Interviewer: How does the starting nanobody sit on its target, thioredoxin domain-containing protein 17 from Hymenoptera?

Target: MVRCLRLQGYENFLKYVDDLETAESVYILYTGTKLPDTGKSWCPDCVEADPFIEQGFEAAPEETQLIIVEVGDRSFWKDRNCPFRTNPITRLKVLPTLIKWNTEKRLEGDQLLKPELIDMLITEDD

Starting nanobody: DVQLVESGGGLVQPGGSLRLSCAASESISGISLLAWYRQGPGEQRELVAVIFSGGAANYADSVKGRFTISRDNAKNMVYLLMSNLRPEDTAVYYCNRGEFHPWGQGTQVTVSS

Predicted complex (target, then binder):
Amino acid sequence: MVRCLRLQGYENFLKYVDDLETAESVYILYTGTKLPDTGKSWCPDCVEADPFIEQGFEAAPEETQLIIVEVGDRSFWKDRNCPFRTNPITRLKVLPTLIKWNTEKRLEGDQLLKPELIDMLITEDD
Amino acid sequence: DVQLVESGGGLVQPGGSLRLSCAASESISGISLLAWYRQGPGEQRELVAVIFSGGAANYADSVKGRFTISRDNAKNMVYLLMSNLRPEDTAVYYCNRGEFHPWGQGTQVTVSS
């Protein structure tokens, strides 16, 4: 069973990754924030991808960490100056985005609807 | 906490090059992310380059193509190679493992025509 943690916003994301060590297998999913009235993300592509991501990580090694970062509401994300888009650490273009931390490997948007791509990201050697 | 000491700053002409060094007091091999920041006169500190333990690097748009970050885990060093320097690159440069860790003294880079 993978260890899963959900973080809210850019500052909490930065605080978490500032202390990350290189020995851990860490994946970060950037997603739209859940709406209070529905309990689902405002991001329909993120909602569509969720079951495929969940399924992919059920088979992952037990030491694997999945960090789910809710980026904020839609207006925050759509601002071209959104720090998730502009900061060199993240440089996001689209939601959802799944990355293997410490690598250049990422899956974006509709790639996350493809179980074989998620499996490759989790199992592929650096 | 790892102490990071910046050096290699100086006065350079526009178009010139400079290599900044950051010496760590302890092993950096376990540190996931290391970065260079800079702060110009009257400005807020900005991240200019980041390098991950796996070797991936990213840059602020203002320096992309001109600056190169690297890390040498065996020597506990982080470097910033700056090329084609411009007056707007004038700043105190800081090395850190993230903005929520203590800052060093920095090293002054001045690009003057």
């Amino acid at each position: 069973m993978v260890r899963c943690l959900r973080l809210q916003g850019y500052e909490n994301f930065l605080k978490y990754v500032d202390d990350l060590e290189t020995a851990e297998s860490v994946y970060i999913l950037y997603t739209g924030t859940k709406l209070p009235d529905t309990g689902k993300s405002w991001c329909p592509d993120c909602v569509e991808a969720d079951p495929f991501i969940e399924q992919g990580f059920e088979a992952a090694p037990e030491e694997t960490q999945l960090i789910i970062v809710e980026v904020g509401d839609r207006s925050f994300w759509k601002d071209r100056n959104c720090p998730f888009r502009t900061n060199p650490i993240t440089r996001l273009k689209v939601l959802p985005t799944l990355i293997k931390w410490n690598t250049e490997k990422r899956l974006e948007g509709d790639q996350l609807l493809k179980p074989e791509l998620i499996d490759m990201l989790i199992t592929e050697d650096d | 906490d790892v102490q990071l000491v910046e050096s290699g700053g100086g006065l350079v002409q526009p178009g010139g090059s400079l290599r900044l060094s950051c010496a760590a007091s302890e092993s950096i091999s376990g540190i996931s992310l290391l970065a260079w920041y800079r702060q110009g006169p009257g400005e807020q500190r900005e991240l200019v380059a980041v390098i991950f333990s796996g070797g991936a690097a990213n840059y602020a748009d203002s320096v992309k193509g001109r600056f190169t970050i690297s890390r040498d885990n065996a020597k506990n060093m982080v470097y910033l190679l700056m090329s084609n320097l411009r007056p707007e690159d004038t700043a105190v440069y800081y090395c850190n493992r993230g903005e929520f860790h203590p800052w060093g003294q920095g090293t002054q880079v001045t690009v003057s025509s």

Designer: With each chain numbered sequentially, CDR1 lies against target L20 to T22 and reaches I89 and W101. CDR2 and nearby framework residues cover the target loops around P88 and N102, while CDR3 meets the target helix bearing L14, K15, D18 and D19. These structures and all the binding effects, however believable, are computed rather than measured.

Interviewer: The first round is S32T+A56H+F100Y. What do the original residues touch, and what happens?

Designer: Binder S32 touches target L20 and E21 and hydrogen-bonds to W101 and N102. Binder A56 meets target E104, and binder F100 rests on target L14 and K15, its backbone bonding to D18. The combination ranks better and is kept. T32 bonds to the target backbone at L20 and T22, H56 spans target N102 to E104, and Y100 reaches target E11. Broader coverage may help, but no single edit can be credited.

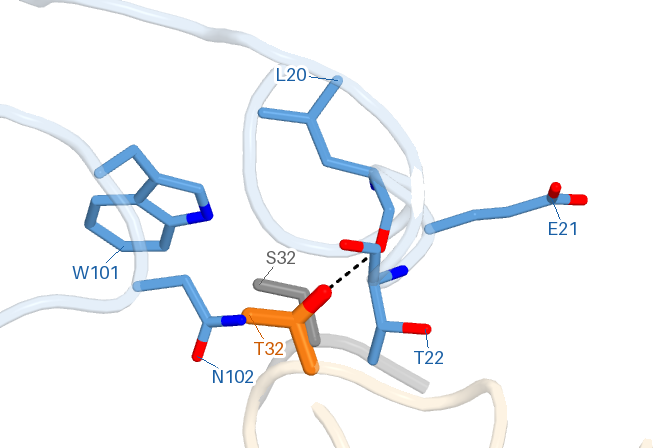
S32T, with the old side chain gray, the new one orange, and target L20, E21, T22, W101 and N102 blue. Only one of the repeated predictions is pictured each time, with dashes for its possible hydrogen bonds; the text follows the consensus of the predictions, so the two can differ.

Interviewer: What about Y100W, where the CDR3 tyrosine lies against target E11, L14 and K15?

Designer: It ranks worse, so tyrosine stays. Tryptophan adds target D18 to those contacts, but binder G30 loses its backbone bond to target T22, and binder E99 leaves target L14. The larger ring may shift the whole nanobody.

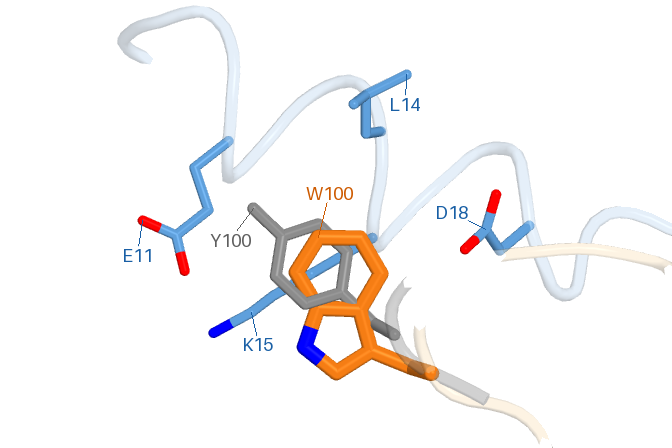
Y100W beside target E11, L14, K15 and D18.

Interviewer: And Y100R, against the same helix?

Designer: That is predicted to destabilize the complex greatly. Arginine forms salt bridges with target D18 and D19 but gives up E11 and L14, and the same contacts of binder G30 and E99 disappear. Charge pairing apparently cannot replace the ring's packing.

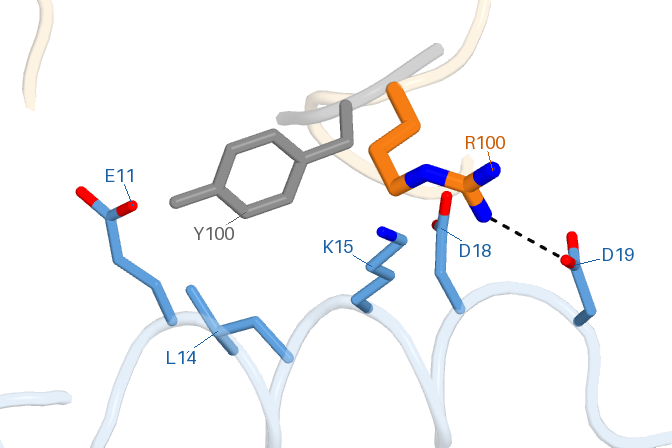
Y100R with target E11, L14, K15, D18 and D19.

Interviewer: In CDR2, H56 touches target N102, T103 and E104. What does H56P do?

Designer: It is predicted to stabilize the complex and is carried forward. Proline keeps target T103 and E104, while new hydrogen bonds join binder G30 and S53 to target T22, and binder G54 to target N102. Proline restricts the backbone, which may hold the loop in a suitable shape.

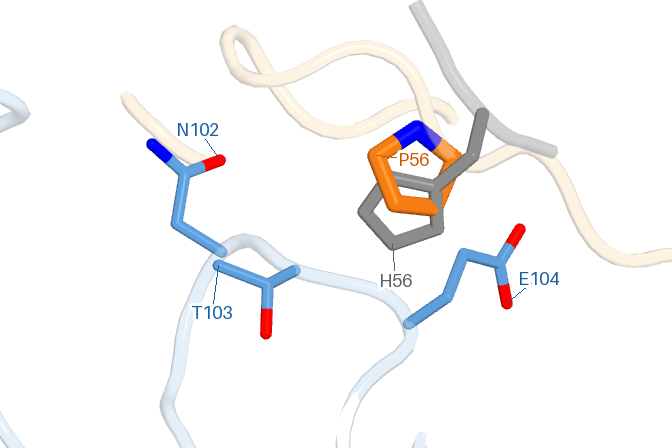
H56P against target N102, T103 and E104.

Interviewer: How does Y100N fare, replacing the ring on target E11, L14 and K15?

Designer: It ranks far worse than the best design so far. Asparagine hydrogen-bonds to target D18, but the ring's packing is gone, and binder T32 loses contacts too. As with arginine, polar bonds seem a poor trade for covering the helix.

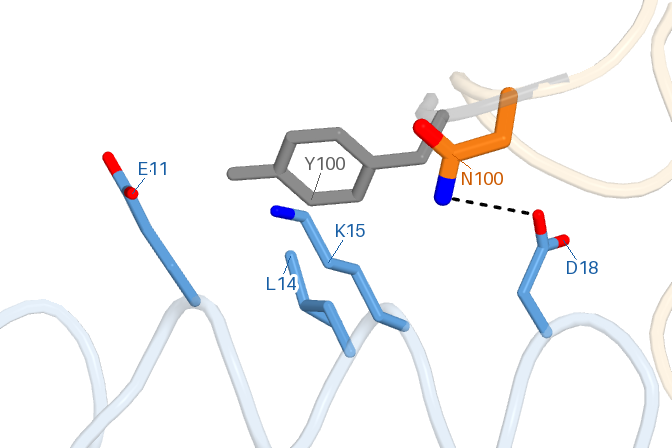
Y100N near target E11, L14, K15 and D18.

Interviewer: L33 in CDR1 sits against target I89 and W101. What comes of L33Y?

Designer: It ranks better and joins the best design so far. Tyrosine retains both contacts and also touches and hydrogen-bonds to target D18, while binder F52 gains target I89. The likely advantage is adding a polar bond while preserving hydrophobic packing.

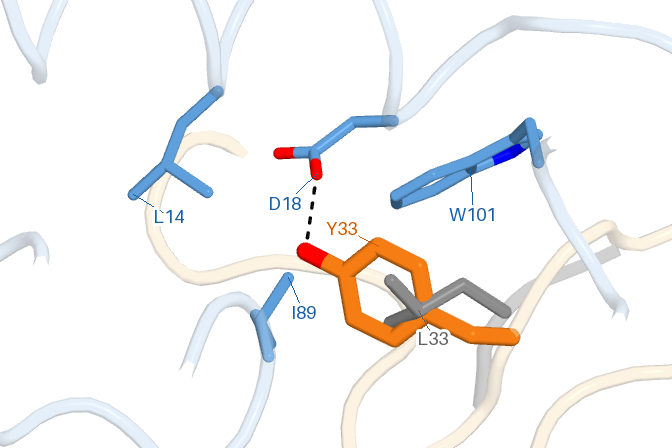
L33Y among target L14, D18, I89 and W101.

Interviewer: What about G30S, in CDR1, where glycine bonds backbone to backbone with target T22?

Designer: The ranking is essentially unchanged, so glycine stays. Serine makes the same bond, which needs no side chain and probably explains the tolerance.

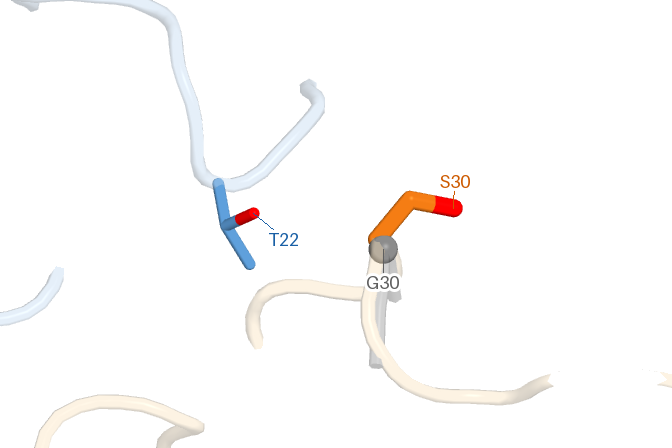
G30S beside target T22.

Interviewer: V50 in CDR2 rests on target P88 and I89. How does V50N do?

Designer: It ranks far worse. The variant has no reliable placement, so there are no new contacts to interpret. Plausibly, a polar amide is costly to bury against this hydrophobic patch.

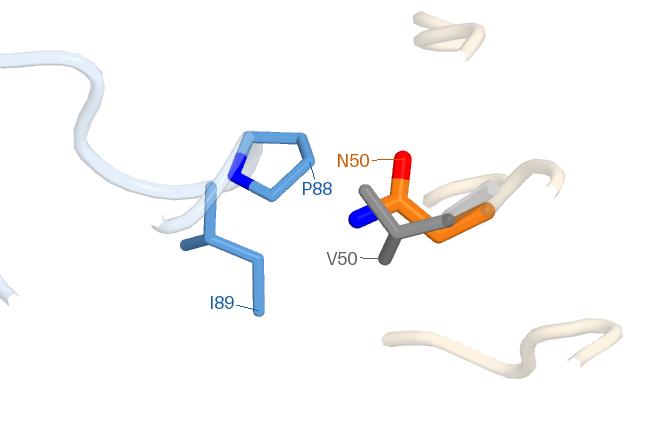
V50N with target P88 and I89.

Interviewer: What happens with G30T+N58G+Y59K?

Designer: Beforehand, binder G30 bonds to target T22. In CDR2, N58 touches and hydrogen-bonds to target P88 and R91, while binder Y59 only grazes P88. Together the edits are predicted to destabilize the complex greatly. T30 keeps its bond and the K59 backbone bonds to target R91, but G58 hardly reaches the target, and binder L47 and V50 lose some packing. Stripping the side chain from position 58 may loosen this patch, though its effect is not isolated.

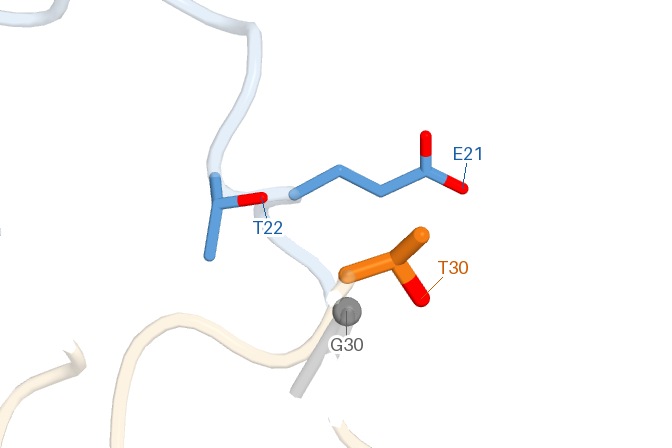
G30T near target E21 and T22.

Interviewer: T32 in CDR1 now hydrogen-bonds to target W101 and N102 and leans on W101. What about T32K?

Designer: Lysine ranks far worse. It merely lies against target N102, with those hydrogen bonds gone. A long, charged side chain probably fits badly where a short hydroxyl-bearing one can bond.

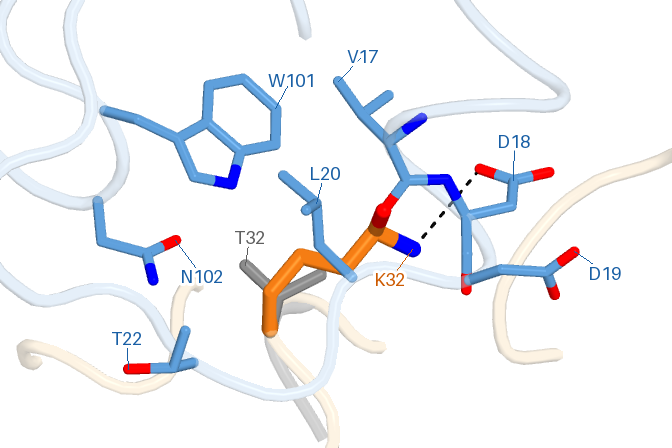
T32K among target V17 to L20, T22, W101 and N102.

Interviewer: And G30P, at the backbone contact with target T22?

Designer: It ranks about level and is not adopted. Proline preserves the bond and adds contact with target E21. Again, the backbone seems to be what matters here.

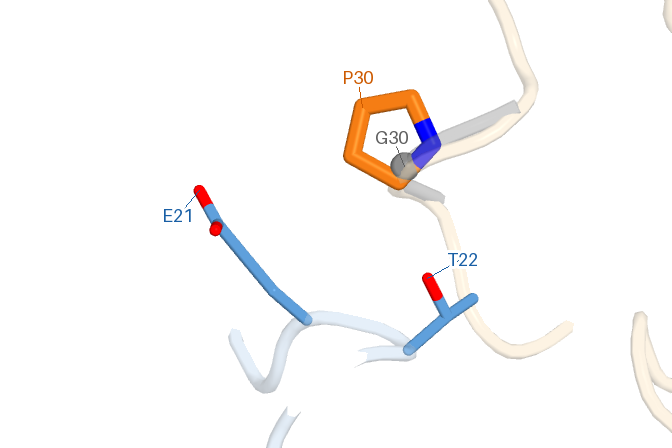
G30P beside target E21 and T22.

Interviewer: G98 in CDR3 only brushes target D18. What does G98P do?

Designer: It is predicted to destabilize the complex severely, and no dependable binding arrangement emerges. So slight a contact does not explain that. The loop may need a backbone shape that glycine allows and proline forbids.

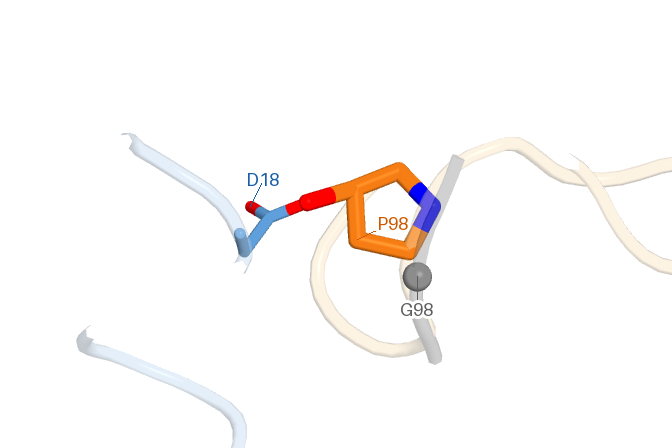
G98P near target D18.

Interviewer: Its neighbor E99 lies against target L14. How does E99Q compare?

Designer: There is no appreciable change in rank, and glutamate stays. Glutamine touches target L14 too, suggesting that the negative charge is dispensable.

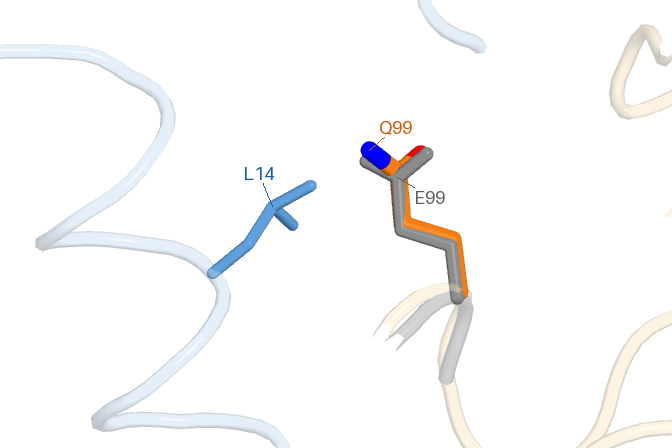
E99Q against target L14.

Interviewer: And E99R, at that same contact?

Designer: That ranks worse. Arginine still meets target L14, but binder Y100 loses target E11. The longer, positive side chain may disturb the neighboring tyrosine.

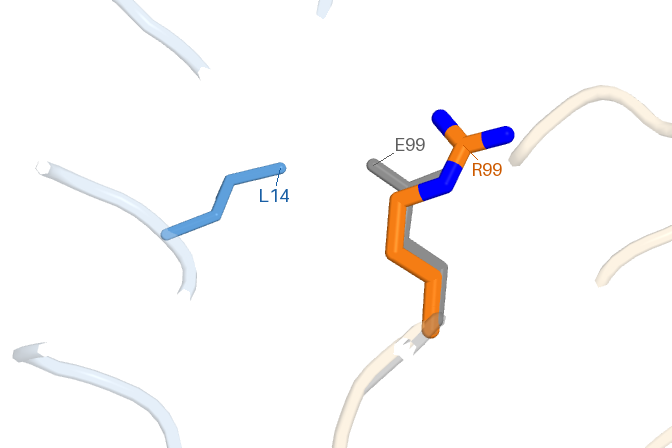
E99R against target L14.

Interviewer: G30P+Y33V+E99R changes the residues contacting target T22, the D18, I89 and W101 patch, and L14, respectively. What is the result?

Designer: The combination ranks far worse, and its position on the target is too uncertain to assign contacts. Alone, G30P is neutral and E99R ranks worse, so suspicion for the further drop falls on Y33V, which removes the ring and hydroxyl. The edits could also interact.

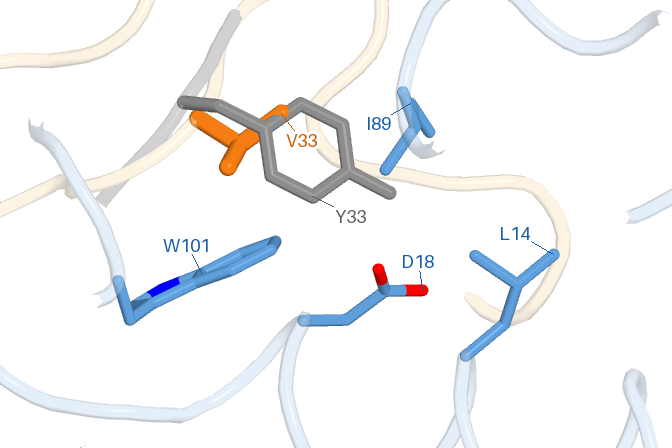
Y33V, laid onto the earlier design's pose, with target L14, D18, I89 and W101.

Interviewer: G54 in CDR2 has only a glancing contact with target N102. What about G54M?

Designer: It ranks much the same, so glycine remains. Methionine touches target N102 and D126, and its backbone bonds to N102. Meanwhile binder T32 loses its bond to that residue and binder F52 leaves target I89, so gains and losses may cancel.

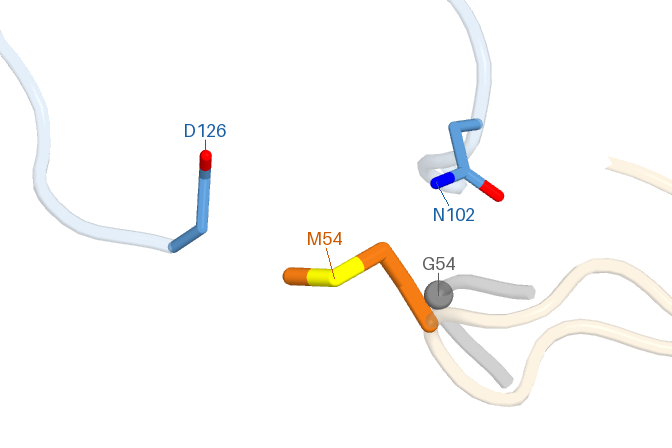
G54M with target N102 and D126.

Interviewer: What does N58H do, where asparagine touches and bonds to target P88 and R91?

Designer: Predicted stability is about unchanged, and asparagine is retained. Histidine rests on target P88 without those hydrogen bonds, while binder T32 switches its bonds to the backbone of target L20 to T22. Packing against P88 may matter more than the particular bonds.

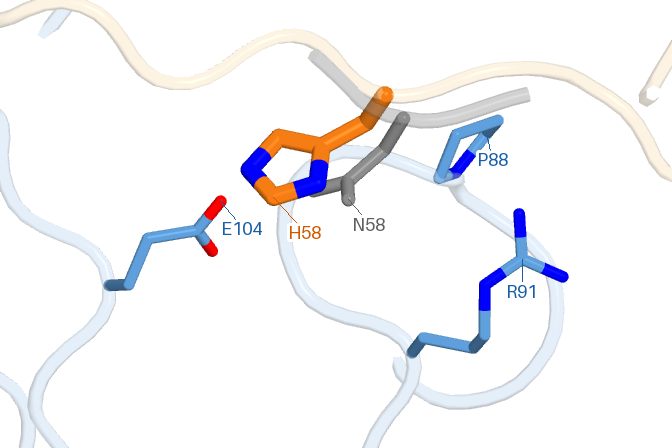
N58H near target P88, R91 and E104.

Interviewer: Which design comes out best overall?

Designer: The one carrying S32T+L33Y+A56P+F100Y, with position 56 reaching proline by way of histidine. It ranks far better than the start, and its interface is predicted with confidence.

Final nanobody: DVQLVESGGGLVQPGGSLRLSCAASESISGITYLAWYRQGPGEQRELVAVIFSGGPANYADSVKGRFTISRDNAKNMVYLLMSNLRPEDTAVYYCNRGEYHPWGQGTQVTVSS

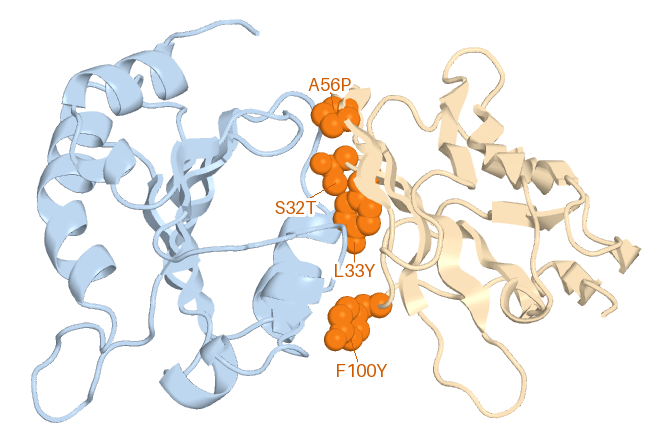
The final complex, with the target pale blue, the binder pale orange, and side chains that differ from the start as orange spheres.

Interviewer: What does this target want from a binder?

Designer: The predictions favor hydrophobic cover over target P88, I89 and W101, supplied by binder L47, V50, F52 and Y33, with that tyrosine also bonding to target D18. They favor a short hydrogen-bonding side chain at binder position 32, proline at 56, and probably a side chain at 58 that reaches target P88. At binder position 100, tyrosine along the target helix does better than tryptophan, arginine or asparagine.

Binder positions 30 and 54 tolerate the single edits tried, and 99 accepts glutamine. The predictions argue against lysine at 32, asparagine at 50, proline at 98 and arginine at 99. More broadly, they favor new polar bonds where the existing packing survives, and disfavor trading that packing away to reach the target's acidic residues.